Target, D,D-heptose 1,7-bisphosphate phosphatase from a Nitrospirota bacterium: MLMGSCLYKNVTVFLDRDGTLNHDIGYLTSPEELILFDGVLEAIARLKESGSRLVLVTNQSAIGRGQMNLADLERIHRHLADMLLTKGIRFDGIFFCPHHPDAGCYCRKPNPGLIEQAVSRLGVDVRRSYVVGDKCIDMELAQNVGAIGVLVTTSLFSREALRAIEAGRLRVEKVAATLLEAADWIIHDVRHRVWA

Starting design, an 88-residue minibinder: MKTEKEIKIEELKKEIKEEIKKNGDKINSEELLELIEELLELVGISLEDIVDKLADNGYKISSDDFLAYLKKMTQEAWQIMINYIDKH

The predicted pose of the binder on its target:
Amino acid sequence: MLMGSCLYKNVTVFLDRDGTLNHDIGYLTSPEELILFDGVLEAIARLKESGSRLVLVTNQSAIGRGQMNLADLERIHRHLADMLLTKGIRFDGIFFCPHHPDAGCYCRKPNPGLIEQAVSRLGVDVRRSYVVGDKCIDMELAQNVGAIGVLVTTSLFSREALRAIEAGRLRVEKVAATLLEAADWIIHDVRHRVWA
Amino acid sequence: MKTEKEIKIEELKKEIKEEIKKNGDKINSEELLELIEELLELVGISLEDIVDKLADNGYKISSDDFLAYLKKMTQEAWQIMINYIDKH
């Protein structure tokens, strides 16, 4: 039986993109618009170095709305990947919902479809997983799949999530001011949590 | 028959409309945001849904700049938001 670092294996951190990694500008459609928050590359590097898998899960309705196409999104995510490579880091998976919100699809967060794709493709154990995001939908996604929710207060949209937590409508394991704070908390939590 | 909730929704719509009429620097953007957030909570709509709906209609808004945007909010942008809310 593997001890220590093997118990750390099979931990997955699901990351939202807009408002969590990068400034949320409403329909980011080109690589030059992708501006990371300070400390994001360091946060991601710490998570990866600790042994976690990193999986991007993002709603990209700009595609379904006709504001950009799949090739545009591929260029944006290639640019993001290039930034991560400056730290020697790669995402283990990238999953996105391209649909208009009215499409009734299963992949738009907080529906579990993107995480189910990660389970199918990567063998993710959702019970050993964290969902990090700035919006209610990210915390609802965590709740819907039984993952650990971590809210970052990096955008205006976190105000609604904070009110929902206060009112008892939303349960979150950690509220962090930055992705770096969230990353350090996750690393500590993985080492100290009694896993089922 | 109007419930207390429906009455409060109509009062919030009126208050928001009156604040938006002030134009520019006279708009209290923090108060306006609070009114909008209270309205959205009553109807069960997220601010992200509103931002997305506004962007569909050409009003692209960065979350970093949202308070600044509220000082420039037009009656047309307000009407787009209200039409969306009324579907809920």
């Amino acid at each position: 039986m593997l001890m220590g670092s093997c118990l750390y294996k099979n931990v997955t951190v699901f990351l939202d993109r807009d408002g969590t990694l990068n400034h949320d500008i409403g329909y980011l459609t080109s690589p030059e618009e992708l501006i990371l928050f300070d400390g994001v590359l360091e946060a991601i590097a710490r998570l990866k170095e600790s042994g976690s898998r990193l999986v991007l899960v993002t709603n990209q309705s700009a595609i379904g709305r006709g504001q950009m196409n799949l090739a545009d999104l591929e260029r944006i995510h290639r640019h993001l990947a290039d930034m991560l490579l400056t730290k020697g880091i790669r995402f283990d998976g990238i999953f996105f919902c391209p649909h208009h919100p009215d499409a009734g699809c299963y992949c738009r967060k907080p529906n579990p479809g993107l995480i189910e794709q990660a389970v199918s493709r990567l063998g993710v154990d959702v019970r050993r997983s964290y969902v990090v995001g700035d919006k209610c939908i990210d915390m609802e996604l965590a709740q819907n799949v039984g993952a650990i929710g971590v809210l970052v207060t990096t955008s205006l949209f976190s105000r609604e999530a904070l009110r929902a937590i206060e009112a008892g409508r939303l349960r979150v394991e950690k509220v962090a001011a930055t992705l770096l704070e969230a990353a350090d908390w996750i690393i500590h939590d993985v080492r100290h949590r009694v896993w089922a | 028959m109007k419930t207390e909730k429906e009455i409060k929704i109509e009062e919030l719509k009126k208050e928001i409309k009156e604040e938006i009429k002030k134009n520019g620097d006279k708009i209290n953007s923090e108060e306006l945001l609070e009114l909008i957030e209270e309205l959205l909570e009553l109807v069960g709509i997220s601010l992200e849904d509103i931002v997305d709906k506004l962007a569909d209609n050409g009003y692209k808004i960065s979350s970093d700049d949202f308070l600044a945007y509220l000082k420039k909010m037009t009656q047309e942008a307000w009407q787009i938001m209200i039409n969306y809310i009324d579907k809920h």

The site had two parts. One was a helical stretch of the target, where hydrophobic L156 and F157 lay near the positive R159, R163 and R169. The other was a largely polar surface including H23 through Y27, R65 and R108. The binder's second helix faced the first part, while its third and fourth helices, with the loop between them, spanned both. All structures and binding effects here were computed, and none was measured experimentally.

Mutations below always refer to the binder. Each step was made on the current lead, initially the starting design, and compared with it.

Step 1 introduced D52Y and F66Q, which roughly tied with the lead on predicted binding. In the third helix, position 52 traded salt bridges with target R65 and R108 for contact with G26, Y27 and R65. Binder Q66 still touched target L156. The pose shifted, and binder S62 and S63 lost their hydrogen bonds to target D24. New packing may have offset the lost polar contacts. The lead stayed unchanged.

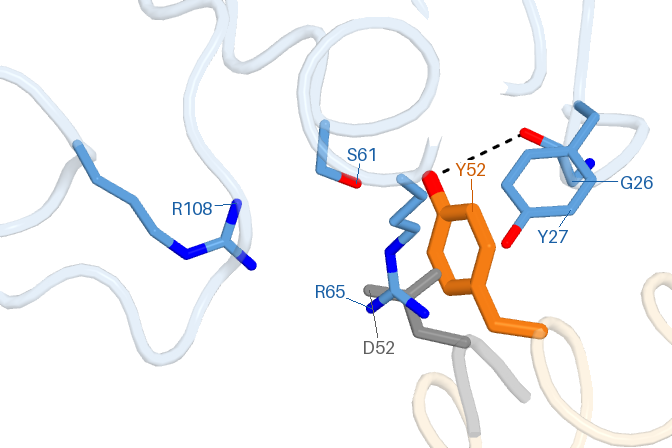
D52Y near target Y27, R65 and R108, with the old side chain gray, the new one orange and target residues blue. The close-ups each come from a single predicted structure, whose polar contacts are dashed; the text counts only contacts that most of the models share.

Step 2 made D25E and E34D, and all told the variant was predicted to bind more strongly. Loop position 25 had no lasting contact in either form. In the second helix, E34 had only grazed target R159, whereas the shorter D34 formed a salt bridge with it. That pairing was the plausible source of the gain, though it was not tested alone. Both mutations were carried forward.

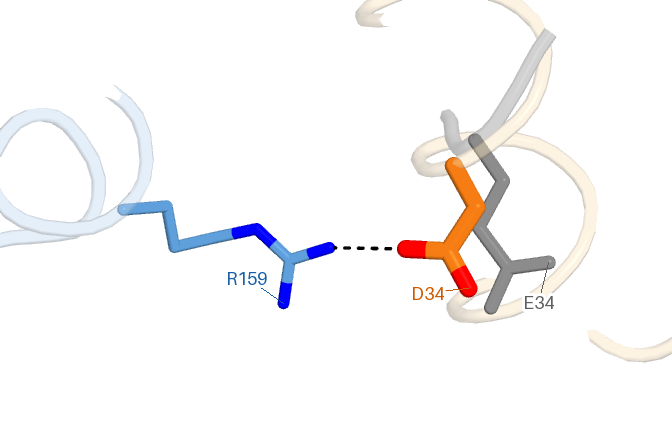
E34D beside target R159.

Step 3, with E48Q, S63A and D64H, was dropped for far worse predicted binding. Binder E48 had rested against target K135 and F157, while S63 and D64, in the fourth helix, had hydrogen-bonded to target D24 and H23 respectively. The variant could not be placed reliably. Removing a hydroxyl and two negative charges together may have cost too much anchoring.

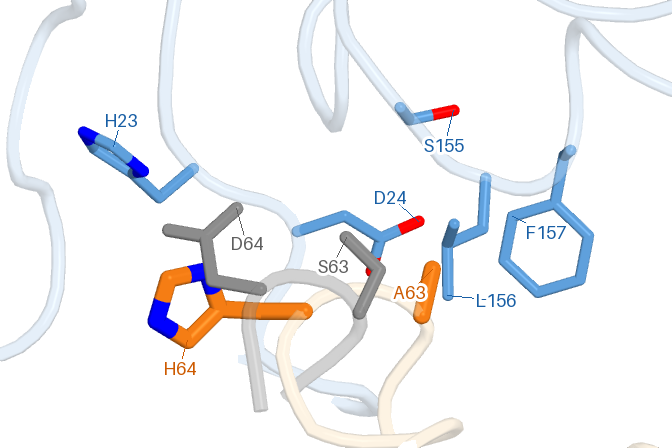
S63A and D64H with target H23, D24 and F157.

In step 4, E37L, D49E and I61V produced tighter predicted binding. Position 37 gave up salt bridges with target R159 and R163, but the leucine still lay against R163. An arginine has a hydrocarbon stem as well as a charged tip, so a nonpolar partner can suit it. Neither E49 nor V61 held a steady contact. All three entered the lead, their separate contributions unknown.

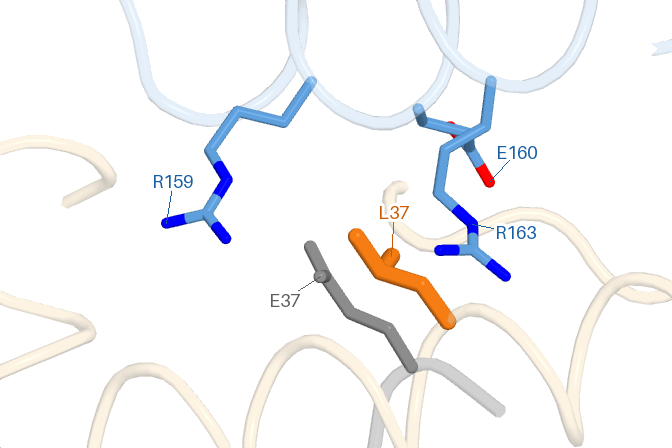
E37L among target R159, E160 and R163.

Step 5 combined L33M, K60R and F66I, and lost to the current lead on computed binding. Binder M33 kept target L156 and R159 as partners, and I66 kept L156. In the loop, R60 no longer leaned on target Y27, but added a hydrogen bond to its backbone and a salt bridge with target E33. These contacts did not explain the loss, and the set was discarded.

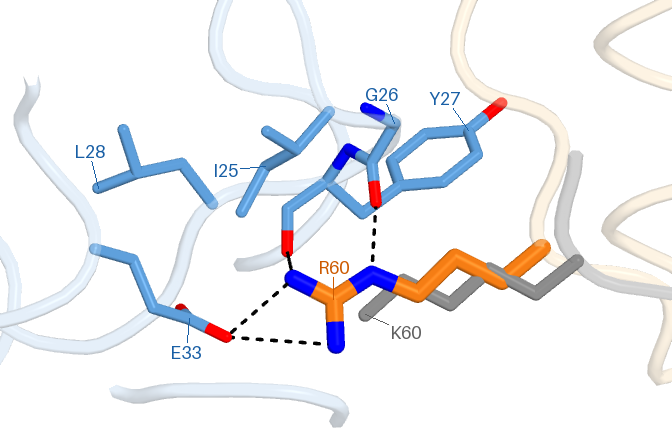
K60R near target G26, Y27 and E33.

The variant of step 6, E30Q with E41P, was predicted to bind about as well as the lead. Binder Q30 replaced a salt bridge to target R159 with a hydrogen bond. P41 touched target R169 but lost the glutamate's salt bridges to R163 and R169. Meanwhile binder D34 gained a bridge to R163, perhaps compensating. Neither mutation was retained.

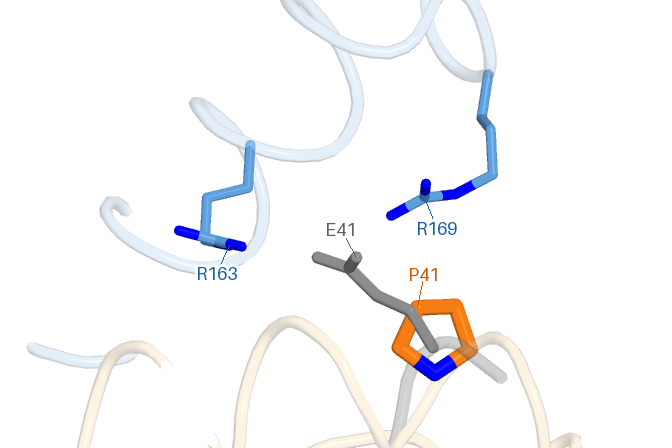
E41P beside target R163 and R169.

Step 7 brought E48D and A55S, a pair set aside for weaker predicted binding. Both lay in the third helix. E48 had reached target K135 and F157, but the shorter D48 only brushed R108 and F157. The more polar S55 lost alanine's contact with target Y27. Lost packing at either position could have been responsible.

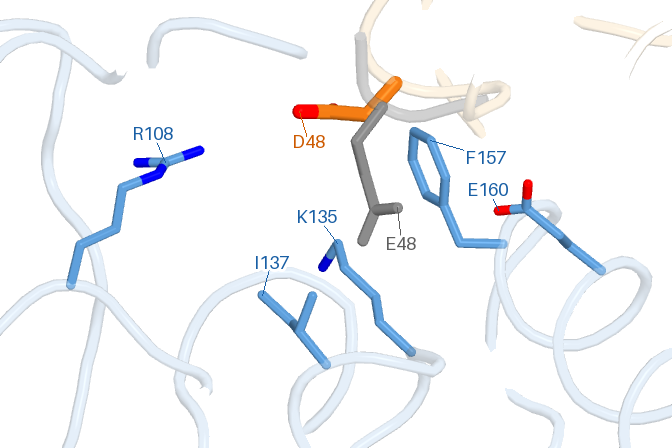
E48D among target R108, K135 and F157.

In step 8, A55N and D64E gave looser binding in the prediction. Binder N55 still met target Y27, and E64 kept the hydrogen bond and packing with target H23. Unchanged partners left the loss unexplained, although larger side chains may have fitted less comfortably. The lead was kept.

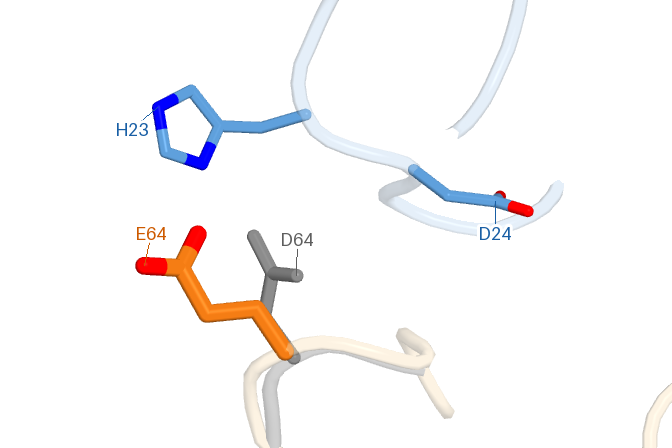
D64E next to target H23 and D24.

Step 9 made L33F and S62G, which won on predicted binding. Binder F33 met target L156 and R159 as leucine had, but offered them a broad aromatic face. Loop residue G62 gave up serine's packing against target I25 and only skimmed the surface. Binder L37, E41 and E48 gained contacts with target E160, R169 and I137 respectively, suggesting that the binder had settled more snugly. Both mutations were adopted.

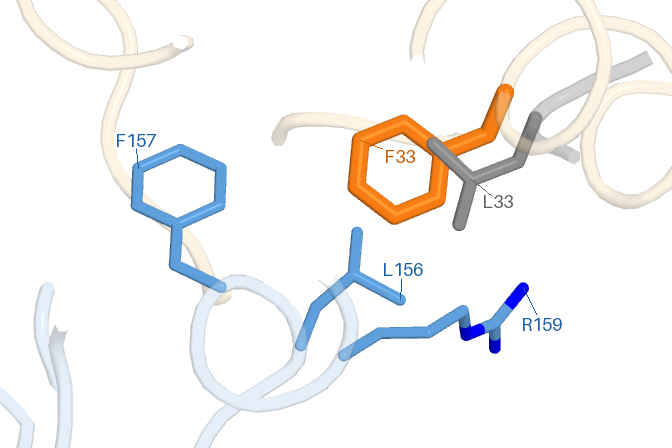
L33F by target L156, F157 and R159.

With F33I and E48Q in step 10, the binder was expected to hold the target more weakly. I33 kept target L156 but no longer reached R159. Neutral Q48 lost the salt bridge to target R108 and the contact with I137 that glutamate made in this lead, touching F157 instead. Either the smaller side chain or the missing charge might have hurt, and neither mutation was kept.

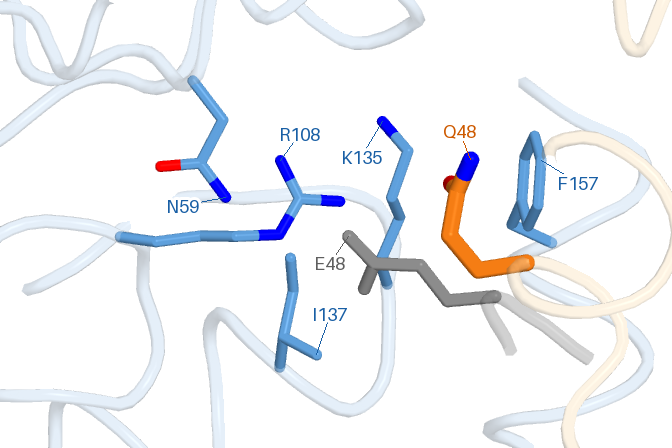
E48Q among target R108, I137 and F157.

Step 11, combining F33I, L37Q and G62V, was rejected with far poorer predicted binding. No trustworthy arrangement of the complex emerged. Binder F33 and L37 had together covered target L156, R159, E160 and R163, so a smaller residue and a polar one may have weakened that patch. A branched valine could also have strained the loop at position 62.

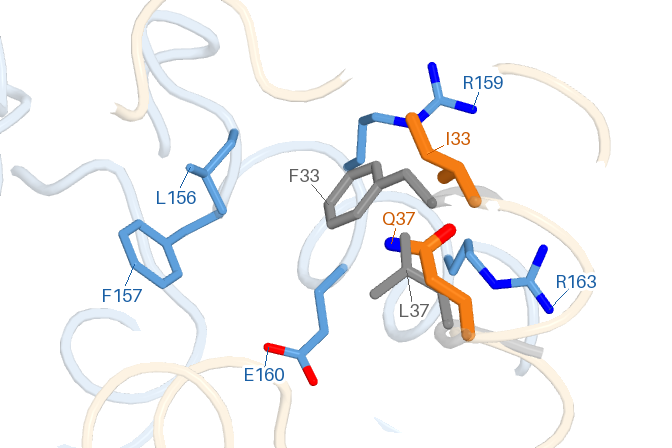
L37Q and F33I with target L156, R159, E160 and R163.

In step 12, D65N and F66Y in the fourth helix produced roughly equivalent predicted binding. N65 gained a hydrogen bond to the backbone of target I25, and Y66 preserved the ring's contacts with L156 and F157. Binder S63, however, lost a hydrogen bond and packing with target D24, so the changes may have cancelled. The lead stood.

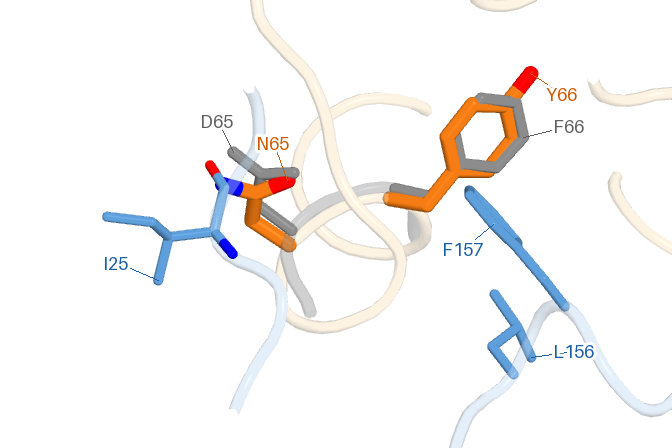
F66Y and D65N near target I25, L156 and F157.

Step 13 tried E38D and D56E, and the variant was predicted to bind less well than the current lead. Binder D38 gained a salt bridge with target R163. E56 kept its bridge to target R65 and moved clear of the like-charged D102, but lost a hydrogen bond to H100. Binder E41 and E48 also lost packing. Added salt bridges apparently did not make up for these losses, and the pair was left behind.

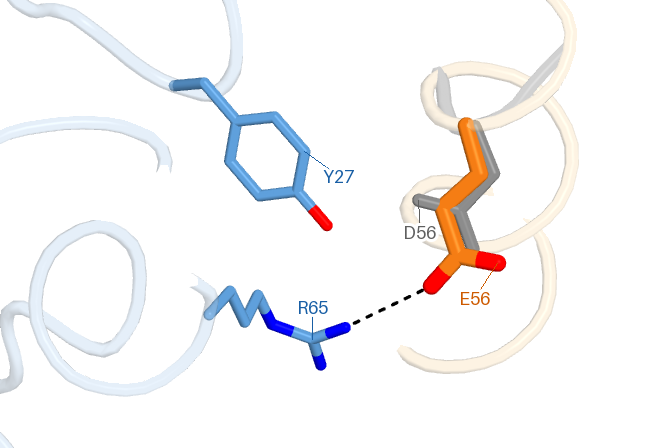
D56E near target Y27 and R65, with the old binder laid onto the new pose.

Step 14 introduced E30N and K60E, and overall the modelled binding was stronger. N30 exchanged a salt bridge with target R159 for hydrogen bonds to the same residue. E60 kept lysine's contacts with target Y27 and Q67 and added a backbone hydrogen bond to Y27. Reversing this charge may also have suited a surface bearing R65 and R108, though the two mutations were not separated. Both were carried forward.

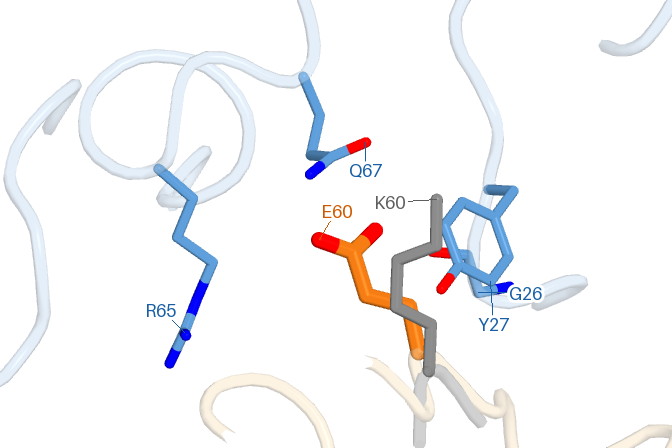
K60E among target Y27, R65 and Q67.

Step 15, A55L with E60M, was dropped for much weaker predicted binding. The bulkier L55 lay against target Y27 instead of R65, while M60 lost its steady contacts with Y27 and Q67. Binder E41, E48 and S63 lost contacts too, suggesting that the disturbance spread across the interface.

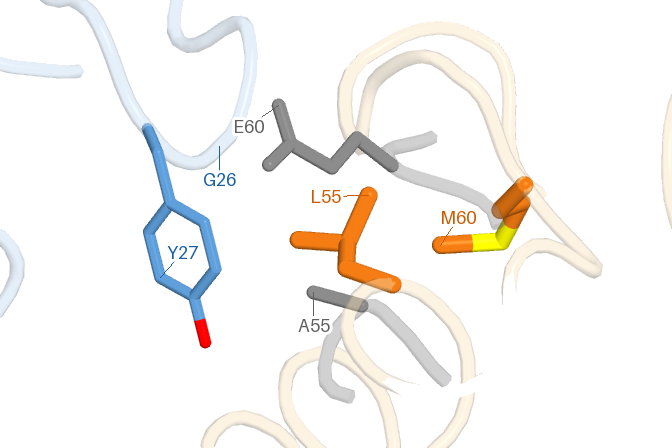
E60M and A55L near target G26 and Y27, with the old binder laid onto the new pose.

The best design was therefore that of step 14, carrying D25E, E30N, L33F, E34D, E37L, D49E, K60E, I61V and S62G. It was predicted to bind far better than the start, with a confidently modelled interface.

Final design: MKTEKEIKIEELKKEIKEEIKKNGEKINSNELFDLILELLELVGISLEEIVDKLADNGYEVGSDDFLAYLKKMTQEAWQIMINYIDKH

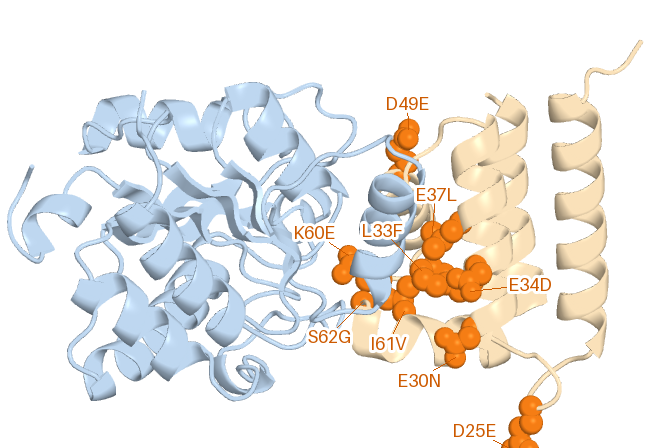
The whole final complex, with the target pale blue, the binder pale orange and side chains that differ from the start as orange spheres.

Because mutations always came in groups, the preferences at single positions remained inferences. Along the target's helical stretch, the predictions favored aromatic F33 and nonpolar L37 against L156 and the arginines, with acidic D34 and polar N30 engaging R159. Binder L47, V51, F66 and L67 covered target L156 and F157. Positions 41 and 66 seemed to allow some variation.

On the polar side, the predictions favored a full-length glutamate at 48 reaching target R108, a small alanine at 55, aspartate at 56 for R65 and H100, and glutamate at 60 by Y27 and Q67. Glycine at 62, followed by S63 and D64, suited the target's H23 and D24 loop. The predictions argued against shortening or neutralizing E48, enlarging A55, lengthening D56 or D64, and putting isoleucine at 33. Extra salt bridges did not reliably improve predicted binding, and charge seemed most useful where close packing was preserved.